# Shaping a minibinder against a STAS domain protein

The target was a STAS domain-containing protein from Neptunomonas. Its binding site was a mostly helical surface, where hydrophobic side chains lay alongside serines and positively charged residues.

Target sequence: MSASLQLIDIAEGGQRIFIESDLLFSSVIAVREAAEKAISDAQADCVIDFSRVNQADSSALSFCLCCMRLAKRLNKTLAFECLPADMASISDLVGLDHFSSNQAESGY

Starting minibinder, 72 residues long: GELSEEEIAKKIRKFLKSIIEQEDDEDAAKAARAFLREMKSFKKAEREKNREVFEKALALAEALLLLLEESQ

Predicted starting complex, target first:
């Protein structure tokens, strides 16, 4: 199993965190550990970008929930971009737009 | 009334909100276990009627437990 992230600095000390591995039951623990470390280390806003994720199952949303809980505890802003289709479909089904995409922080 | 897709979705939303608001991982894990028991307590026919929603909800909660238990 591998967990690969790429961190890119963005404005005002924030970071964009690219997930570069699968988000499956078999890989999600390692990915979560790496992502939460990046969120903790960031100085400001974080964006998790899923555009490089090859495969995702329901663990992807569970991963997002853990990251959101950490960001809330640290009083940091966290956004999610380019959600895989399976992840977006369950969020749409339950009507939780602010959990399913960048729109979670838009405050519509 | 009979369990509609919207009522199942409402239960899932409540669960997700509670997980985000639970500060303690052990309490969040307890909530996830309770949610799994609740979702599994529905009659087989009702679960099959809404199979896709139930399968996704169960998988989500099971993955969440995996992550929460690892962090403990």
């Amino acid at each position: 199993m591998s967990a690969s992230l790429q961190l890119i600095d963005i404005a005002e000390g924030g970071q964009r965190i690219f997930i570069e591995s699968d988000l499956l039951f078999s890989s999600v623990i390692a990915v979560r550990e790496a992502a939460e470390k990046a969120i903790s280390d960031a100085q400001a806003d974080c964006v998790i970008d899923f555009s490089r994720v090859n495969q995702a199952d329901s663990s992807a949303l569970s991963f997002c929930l853990c990251c959101m809980r950490l960001a809330k505890r640290l009083n940091k802003t966290l956004a999610f971009e380019c959600l895989p289709a399976d992840m977006a479909s369950i969020s749409d089904l339950v009507g939780l737009d602010h959990f399913s995409s960048n729109q979670a922080e838009s405050g519509y | 009334g009979e369990l509609s897709e919207e009522e199942i979705a409402k239960k899932i939303r409540k669960f997700l909100k509670s997980i985000i608001e639970q500060e303690d991982d052990e309490d969040a894990a307890k909530a996830a276990r309770a949610f799994l028991r609740e979702m599994k307590s529905f009659k087989k026919a009702e679960r099959e009627k809404n199979r896709e929603v139930f399968e996704k909800a169960l998988a989500l909660a099971e993955a969440l437990l995996l992550l929460l238990e690892e962090s403990q």

The binder's fourth helix ran from target L93, past S62, to F25, I29 and R32. Its first helix lay against target L65 and V94, while binder D25, in the second helix, paired with target R69.

All structures and binding outcomes here were computed predictions, not measurements. Each round edited the best design so far, called the template, and edits were carried forward only if they improved on it.

## The fourth helix and its surroundings

Round 1, L60→Q + E70→D, was predicted to bind worse than the starting template. Binder Q60 added hydrogen bonds to target S58 and S62, while D70 traded packing on target I29 for a salt bridge to R32. The new polar contacts may not have repaid the cost of taking glutamine out of water.

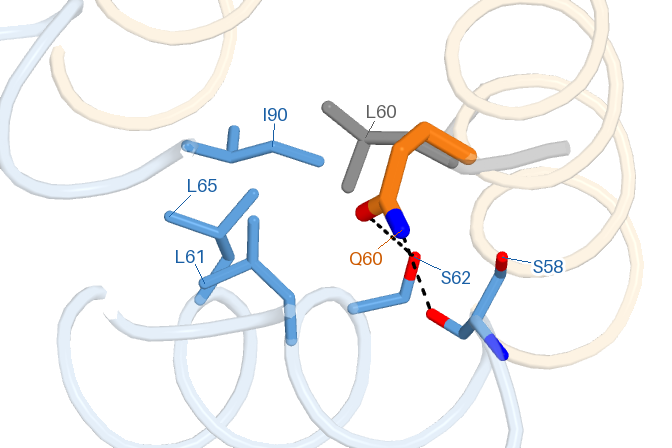
Binder L60→Q beside target S58, L61 and S62, with the old side chain gray, the new one orange and target residues blue. Here and below, any dashes link polar atoms that lie close in one sampled model; the discussion ignores those that don't recur across predictions.

In round 2, A63→N + E70→W made predicted binding far worse. Binder A63 had nestled against target F25 and S59, whereas asparagine hydrogen-bonded to S58 instead. Tryptophan kept the contact with target I29. Losing alanine's close fit was a plausible cause, though the edits were not separated.

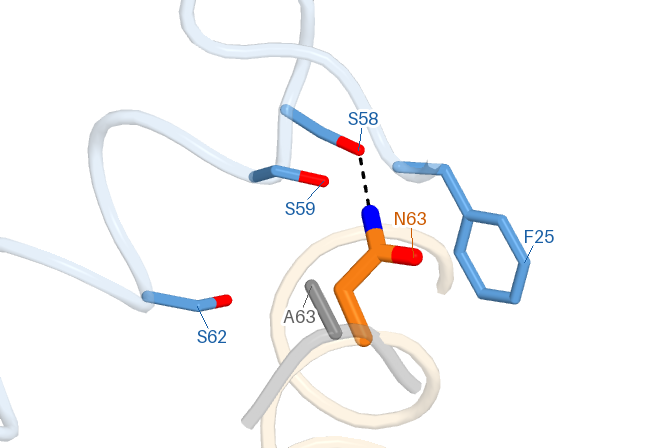
Binder A63→N with target F25, S58, S59 and S62.

L66→I + L67→Q, in round 3, was predicted to bind worse. Binder L67 had sat among target V28, I29, R32, S62 and C66. Glutamine no longer reached I29, and binder I66 switched from target I29 to F25, so both edits withdrew from the same hydrophobic side chain.

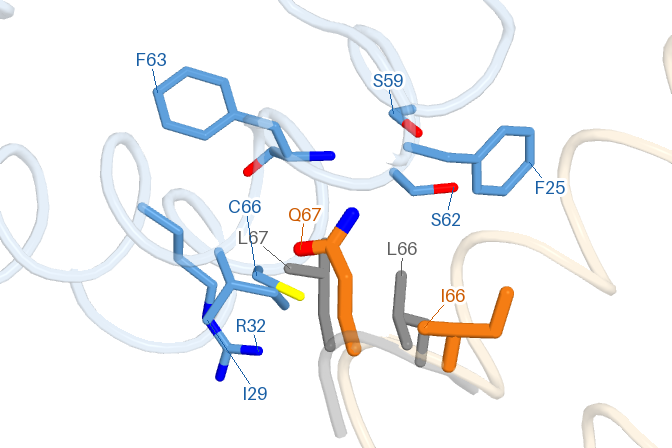
Binder L66→I + L67→Q near target F25, I29, R32 and C66.

Round 4 tried A28→K + A59→Y, and the design was expected to bind far worse. Binder A28 had only grazed target R69, as had A59 with target F25 and S58. No reliable binding geometry emerged, so charge repulsion from lysine and crowding by tyrosine remained guesses.

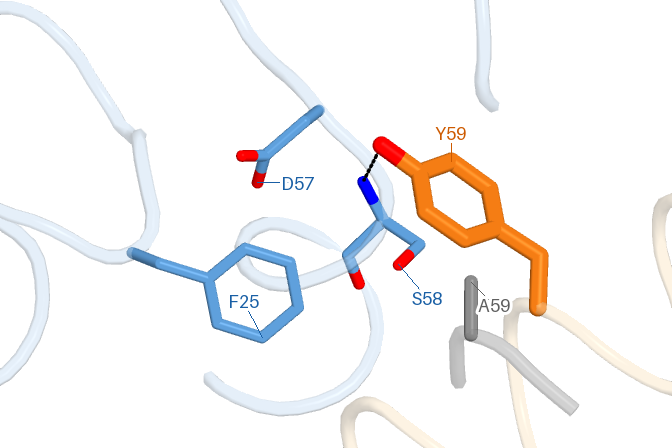
Binder A59→Y beside target F25, D57 and S58.

With L67→V + L68→Q, round 5 was predicted to bind far worse. The shorter binder V67 still touched target V28 and R32 but lost I29, S62 and C66. Binder Q68 gained a hydrogen bond to target R69, apparently too little to replace that packing.

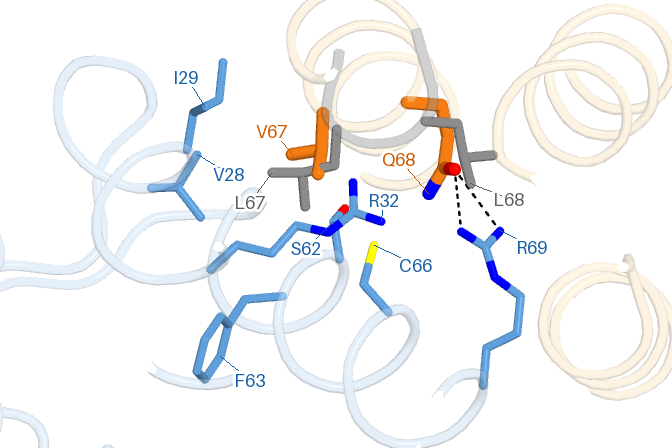
Binder L67→V + L68→Q with target V28, I29, R32, C66 and R69.

Round 6 brought A59→P + L60→V, which was predicted to bind better and became the template. Binder P59 rested against target F25, which alanine had scarcely reached, and proline rings often pair well with aromatic faces. Binder V60 kept target L61 and its own backbone hydrogen bond to S62, while shifting some packing from S62 to S58. Either edit, or both, could have supplied the gain.

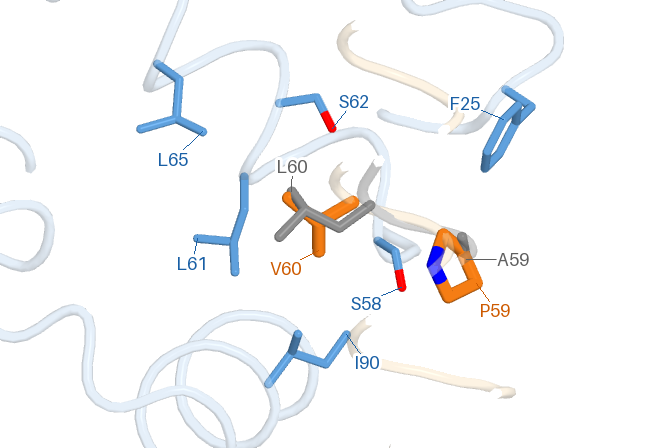
Binder A59→P + L60→V against target F25, S58, L61 and S62.

## The surfaces around target L65 and F25

For round 7, L16→V + E46→V, predicted binding was far worse. In the binder's first helix, residue 16 left target L65 for V94, and nearby R13 lost its packing and hydrogen bond with target V94. Binder residue 46, in the third helix, made no lasting target contact either way, making position 16 the likelier cause.

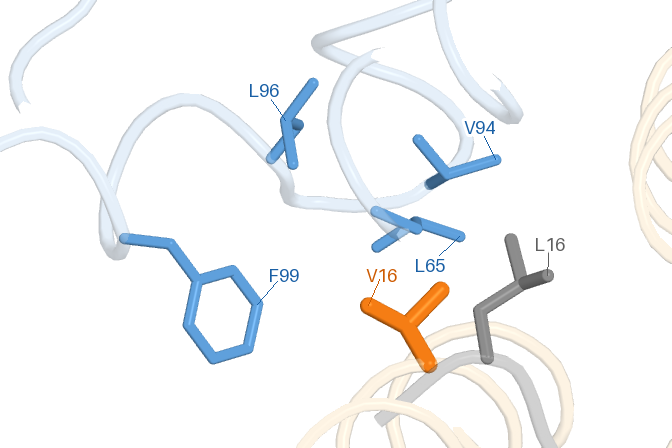
Binder L16→V among target L65, V94, L96 and F99.

D25→S + A63→V was predicted to bind worse in round 8. Binder D25 had formed salt bridges with target R69 and R73, which neutral serine could not maintain. Binder V63 kept target S59 but exchanged F25 for S62. Both the lost charge pairing and the altered fit may have mattered.

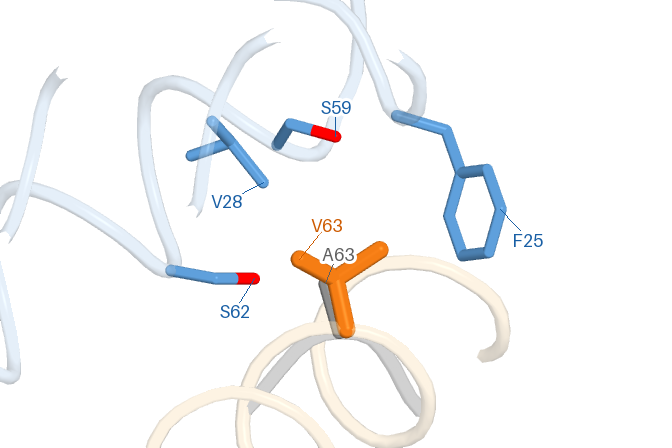
Binder A63→V near target F25, V28, S59 and S62.

Round 9 combined I20→S + V60→L and gave worse predicted binding. Binder S20 gave up isoleucine's contact with target L65, and binder L16 lost it too. Restoring binder L60 kept target L61 but dropped S58. Serine probably offered too little nonpolar surface for this part of the first helix.

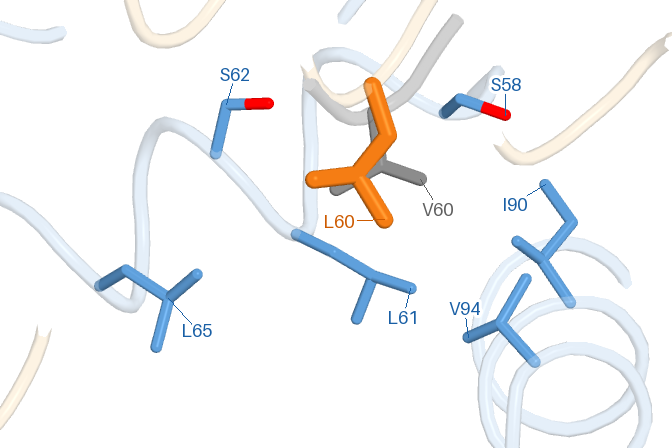
Binder V60→L with target S58, L61 and S62.

In round 10, P59→W + L66→Y was expected to bind far worse. Binder W59 lost proline's contact with target F25 and merely brushed S58, although binder Y66 reached both F25 and I29 on the target. Together with round 4, this suggested that position 59 poorly tolerated large aromatic rings.

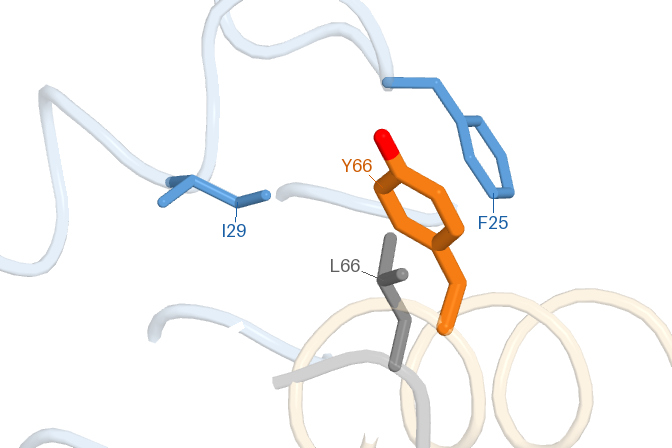
Binder L66→Y beside target F25 and I29.

I20→V + L68→I, in round 11, was predicted to bind better, and both edits joined the template. Binder V20 kept target L65 and added packing against R69, whose side chain has a nonpolar stretch beneath its charged tip. Binder I68, like the leucine before it, only skimmed target R69. The contact change pointed to position 20 without isolating its effect.

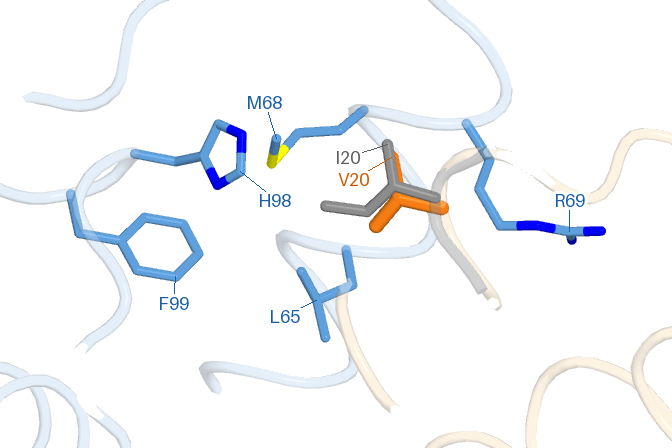
Binder I20→V near target L65, M68 and R69.

Round 12 paired L16→V + K56→Q, with far worse binding predicted. This time binder V16 touched both L65 and V94 on the target, and binder Q56 added target I90. However, binder V20 lost target L65 and R69, and binder R13 moved its hydrogen bond from the backbone of target V94 to that of L93. Shortening residue 16 may have changed how the first helix settled.

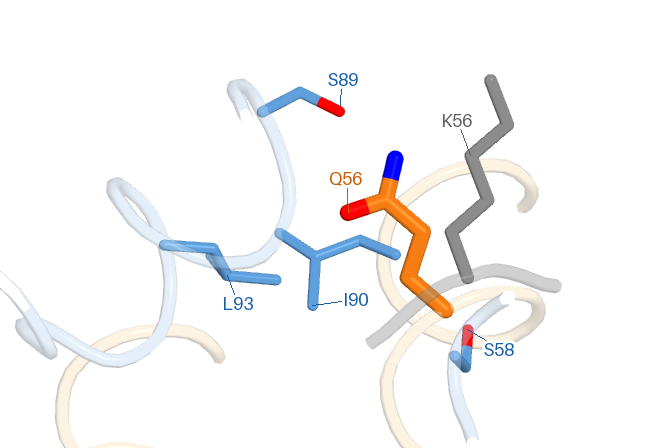
Binder K56→Q with target S58, S89, I90 and L93.

The round 13 design, D25→Y + L64→N, was predicted to bind far worse. Binder Y25 lay against target R69 but could not form aspartate's salt bridge. Binder N64 contacted target S62 in place of L65, which also lost binder L16. Removing a charge pair and hydrophobic cover together was probably costly.

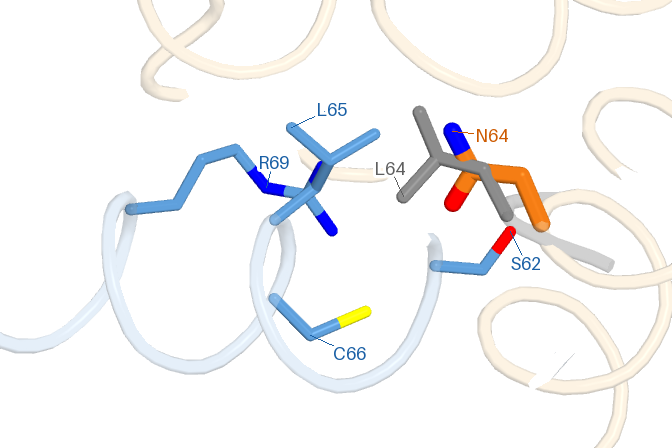
Binder L64→N among target S62, L65, C66 and R69.

Round 14 tested L64→S + L67→Q, and predicted binding came out far worse. Binder S64 hydrogen-bonded to target S62 but abandoned L65. Binder Q67 kept leucine's packing partners while losing the backbone hydrogen bond to target R32. Touching the same neighbors was apparently not enough when the side chain was polar, though serine may have shared the blame.

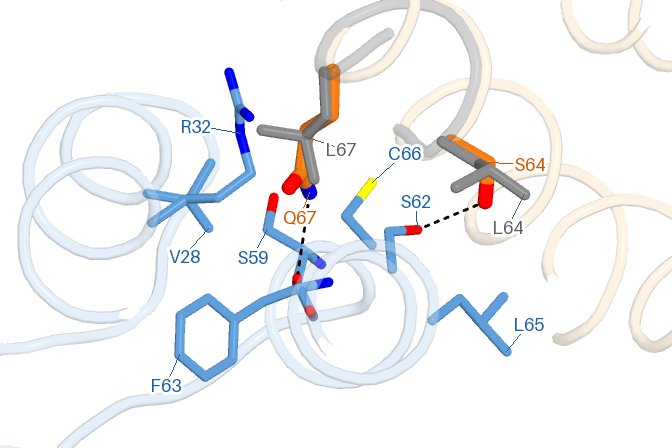
Binder L64→S + L67→Q with target V28, R32, S62, L65 and C66.

## The flanks near target L93 and R32

V53→T + S71→A was predicted to bind worse in round 15. Binder V53 had made no consistent target contact, and threonine only brushed target L93. Binder residue 71 stayed at the fringe of target R32. The contacts did not explain this result.

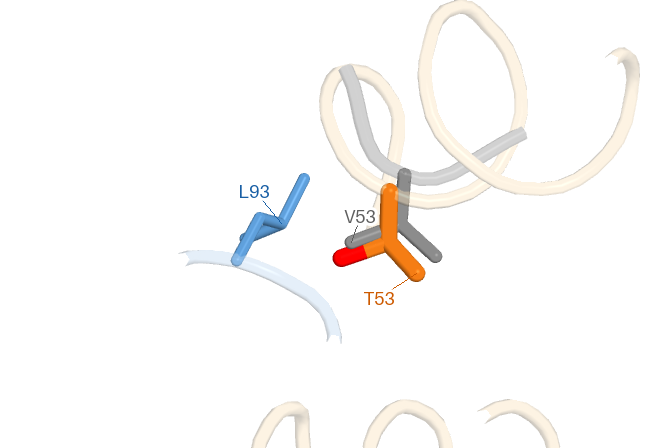
Binder V53→T beside target L93.

In round 16, E52→Q + A57→L led to worse predicted binding. Binder Q52 largely let go of target L93, whereas binder L57 kept that contact and extended to target V94. The extra hydrophobic contact brought no net benefit, perhaps because leucine crowded a space suited to alanine.

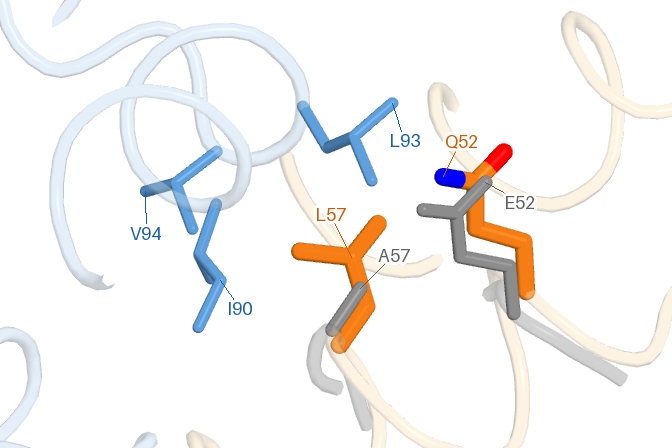
Binder E52→Q + A57→L near target I90, L93 and V94.

Round 17, V20→M + L67→F, was predicted to bind far worse. Both larger side chains reached further, binder M20 to target M68 and F99, and binder F67 to target F63. Meanwhile, binder R13 lost its hydrogen bond to target V94, L16 its packing on target L65, and E21 its salt bridge to target K72. The added bulk may have displaced the first helix.

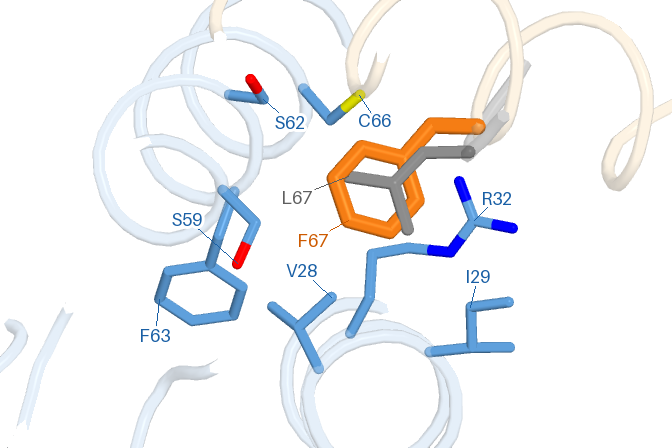
Binder L67→F among target V28, I29, R32, F63 and C66.

## The whole interface

The best design was the template from round 11, carrying I20→V + A59→P + L60→V + L68→I. It was predicted to bind far better than the start, with a confidently modelled interface.

Final sequence: GELSEEEIAKKIRKFLKSIVEQEDDEDAAKAARAFLREMKSFKKAEREKNREVFEKALPVAEALLLLIEESQ

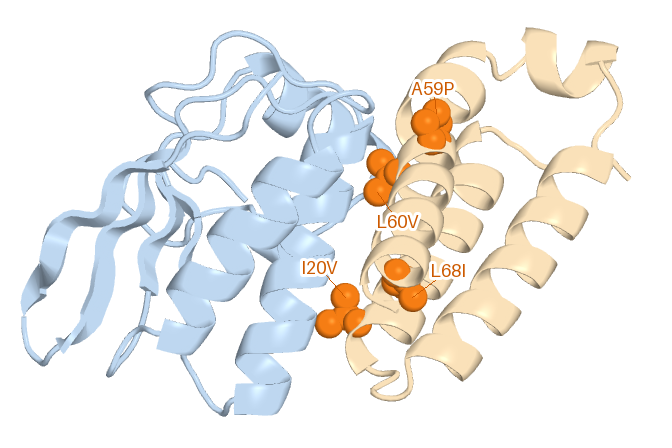
The final complex, with the target pale blue, the binder pale orange and side chains that differ from the start as orange spheres.

The predictions favored closely fitting nonpolar side chains along the binder's fourth helix: proline at 59 against target F25, valine at 60 against S58 and L61, and alanine at 63 against F25 and S59. Leucine was favored at binder position 64, covering target L65, and at 67, among target V28, I29, R32 and C66.

On the binder's first helix, they favored leucine at 16 and valine at 20 over target L65. Around these sat polar contacts worth preserving: binder R13 to the backbone of target V94, and the acidic binder E21 and D25 to target K72 and R69, respectively.

Because edits came in pairs, each positional preference remained an inference. Still, the predictions argued against polar replacements at binder positions 20, 60, 63, 64 and 67, shortening L16 or L67, removing the charge at 25, and placing aromatic rings at 59 or 67. They favored small to medium hydrophobic side chains in the center, with acidic partners for the target's basic edge.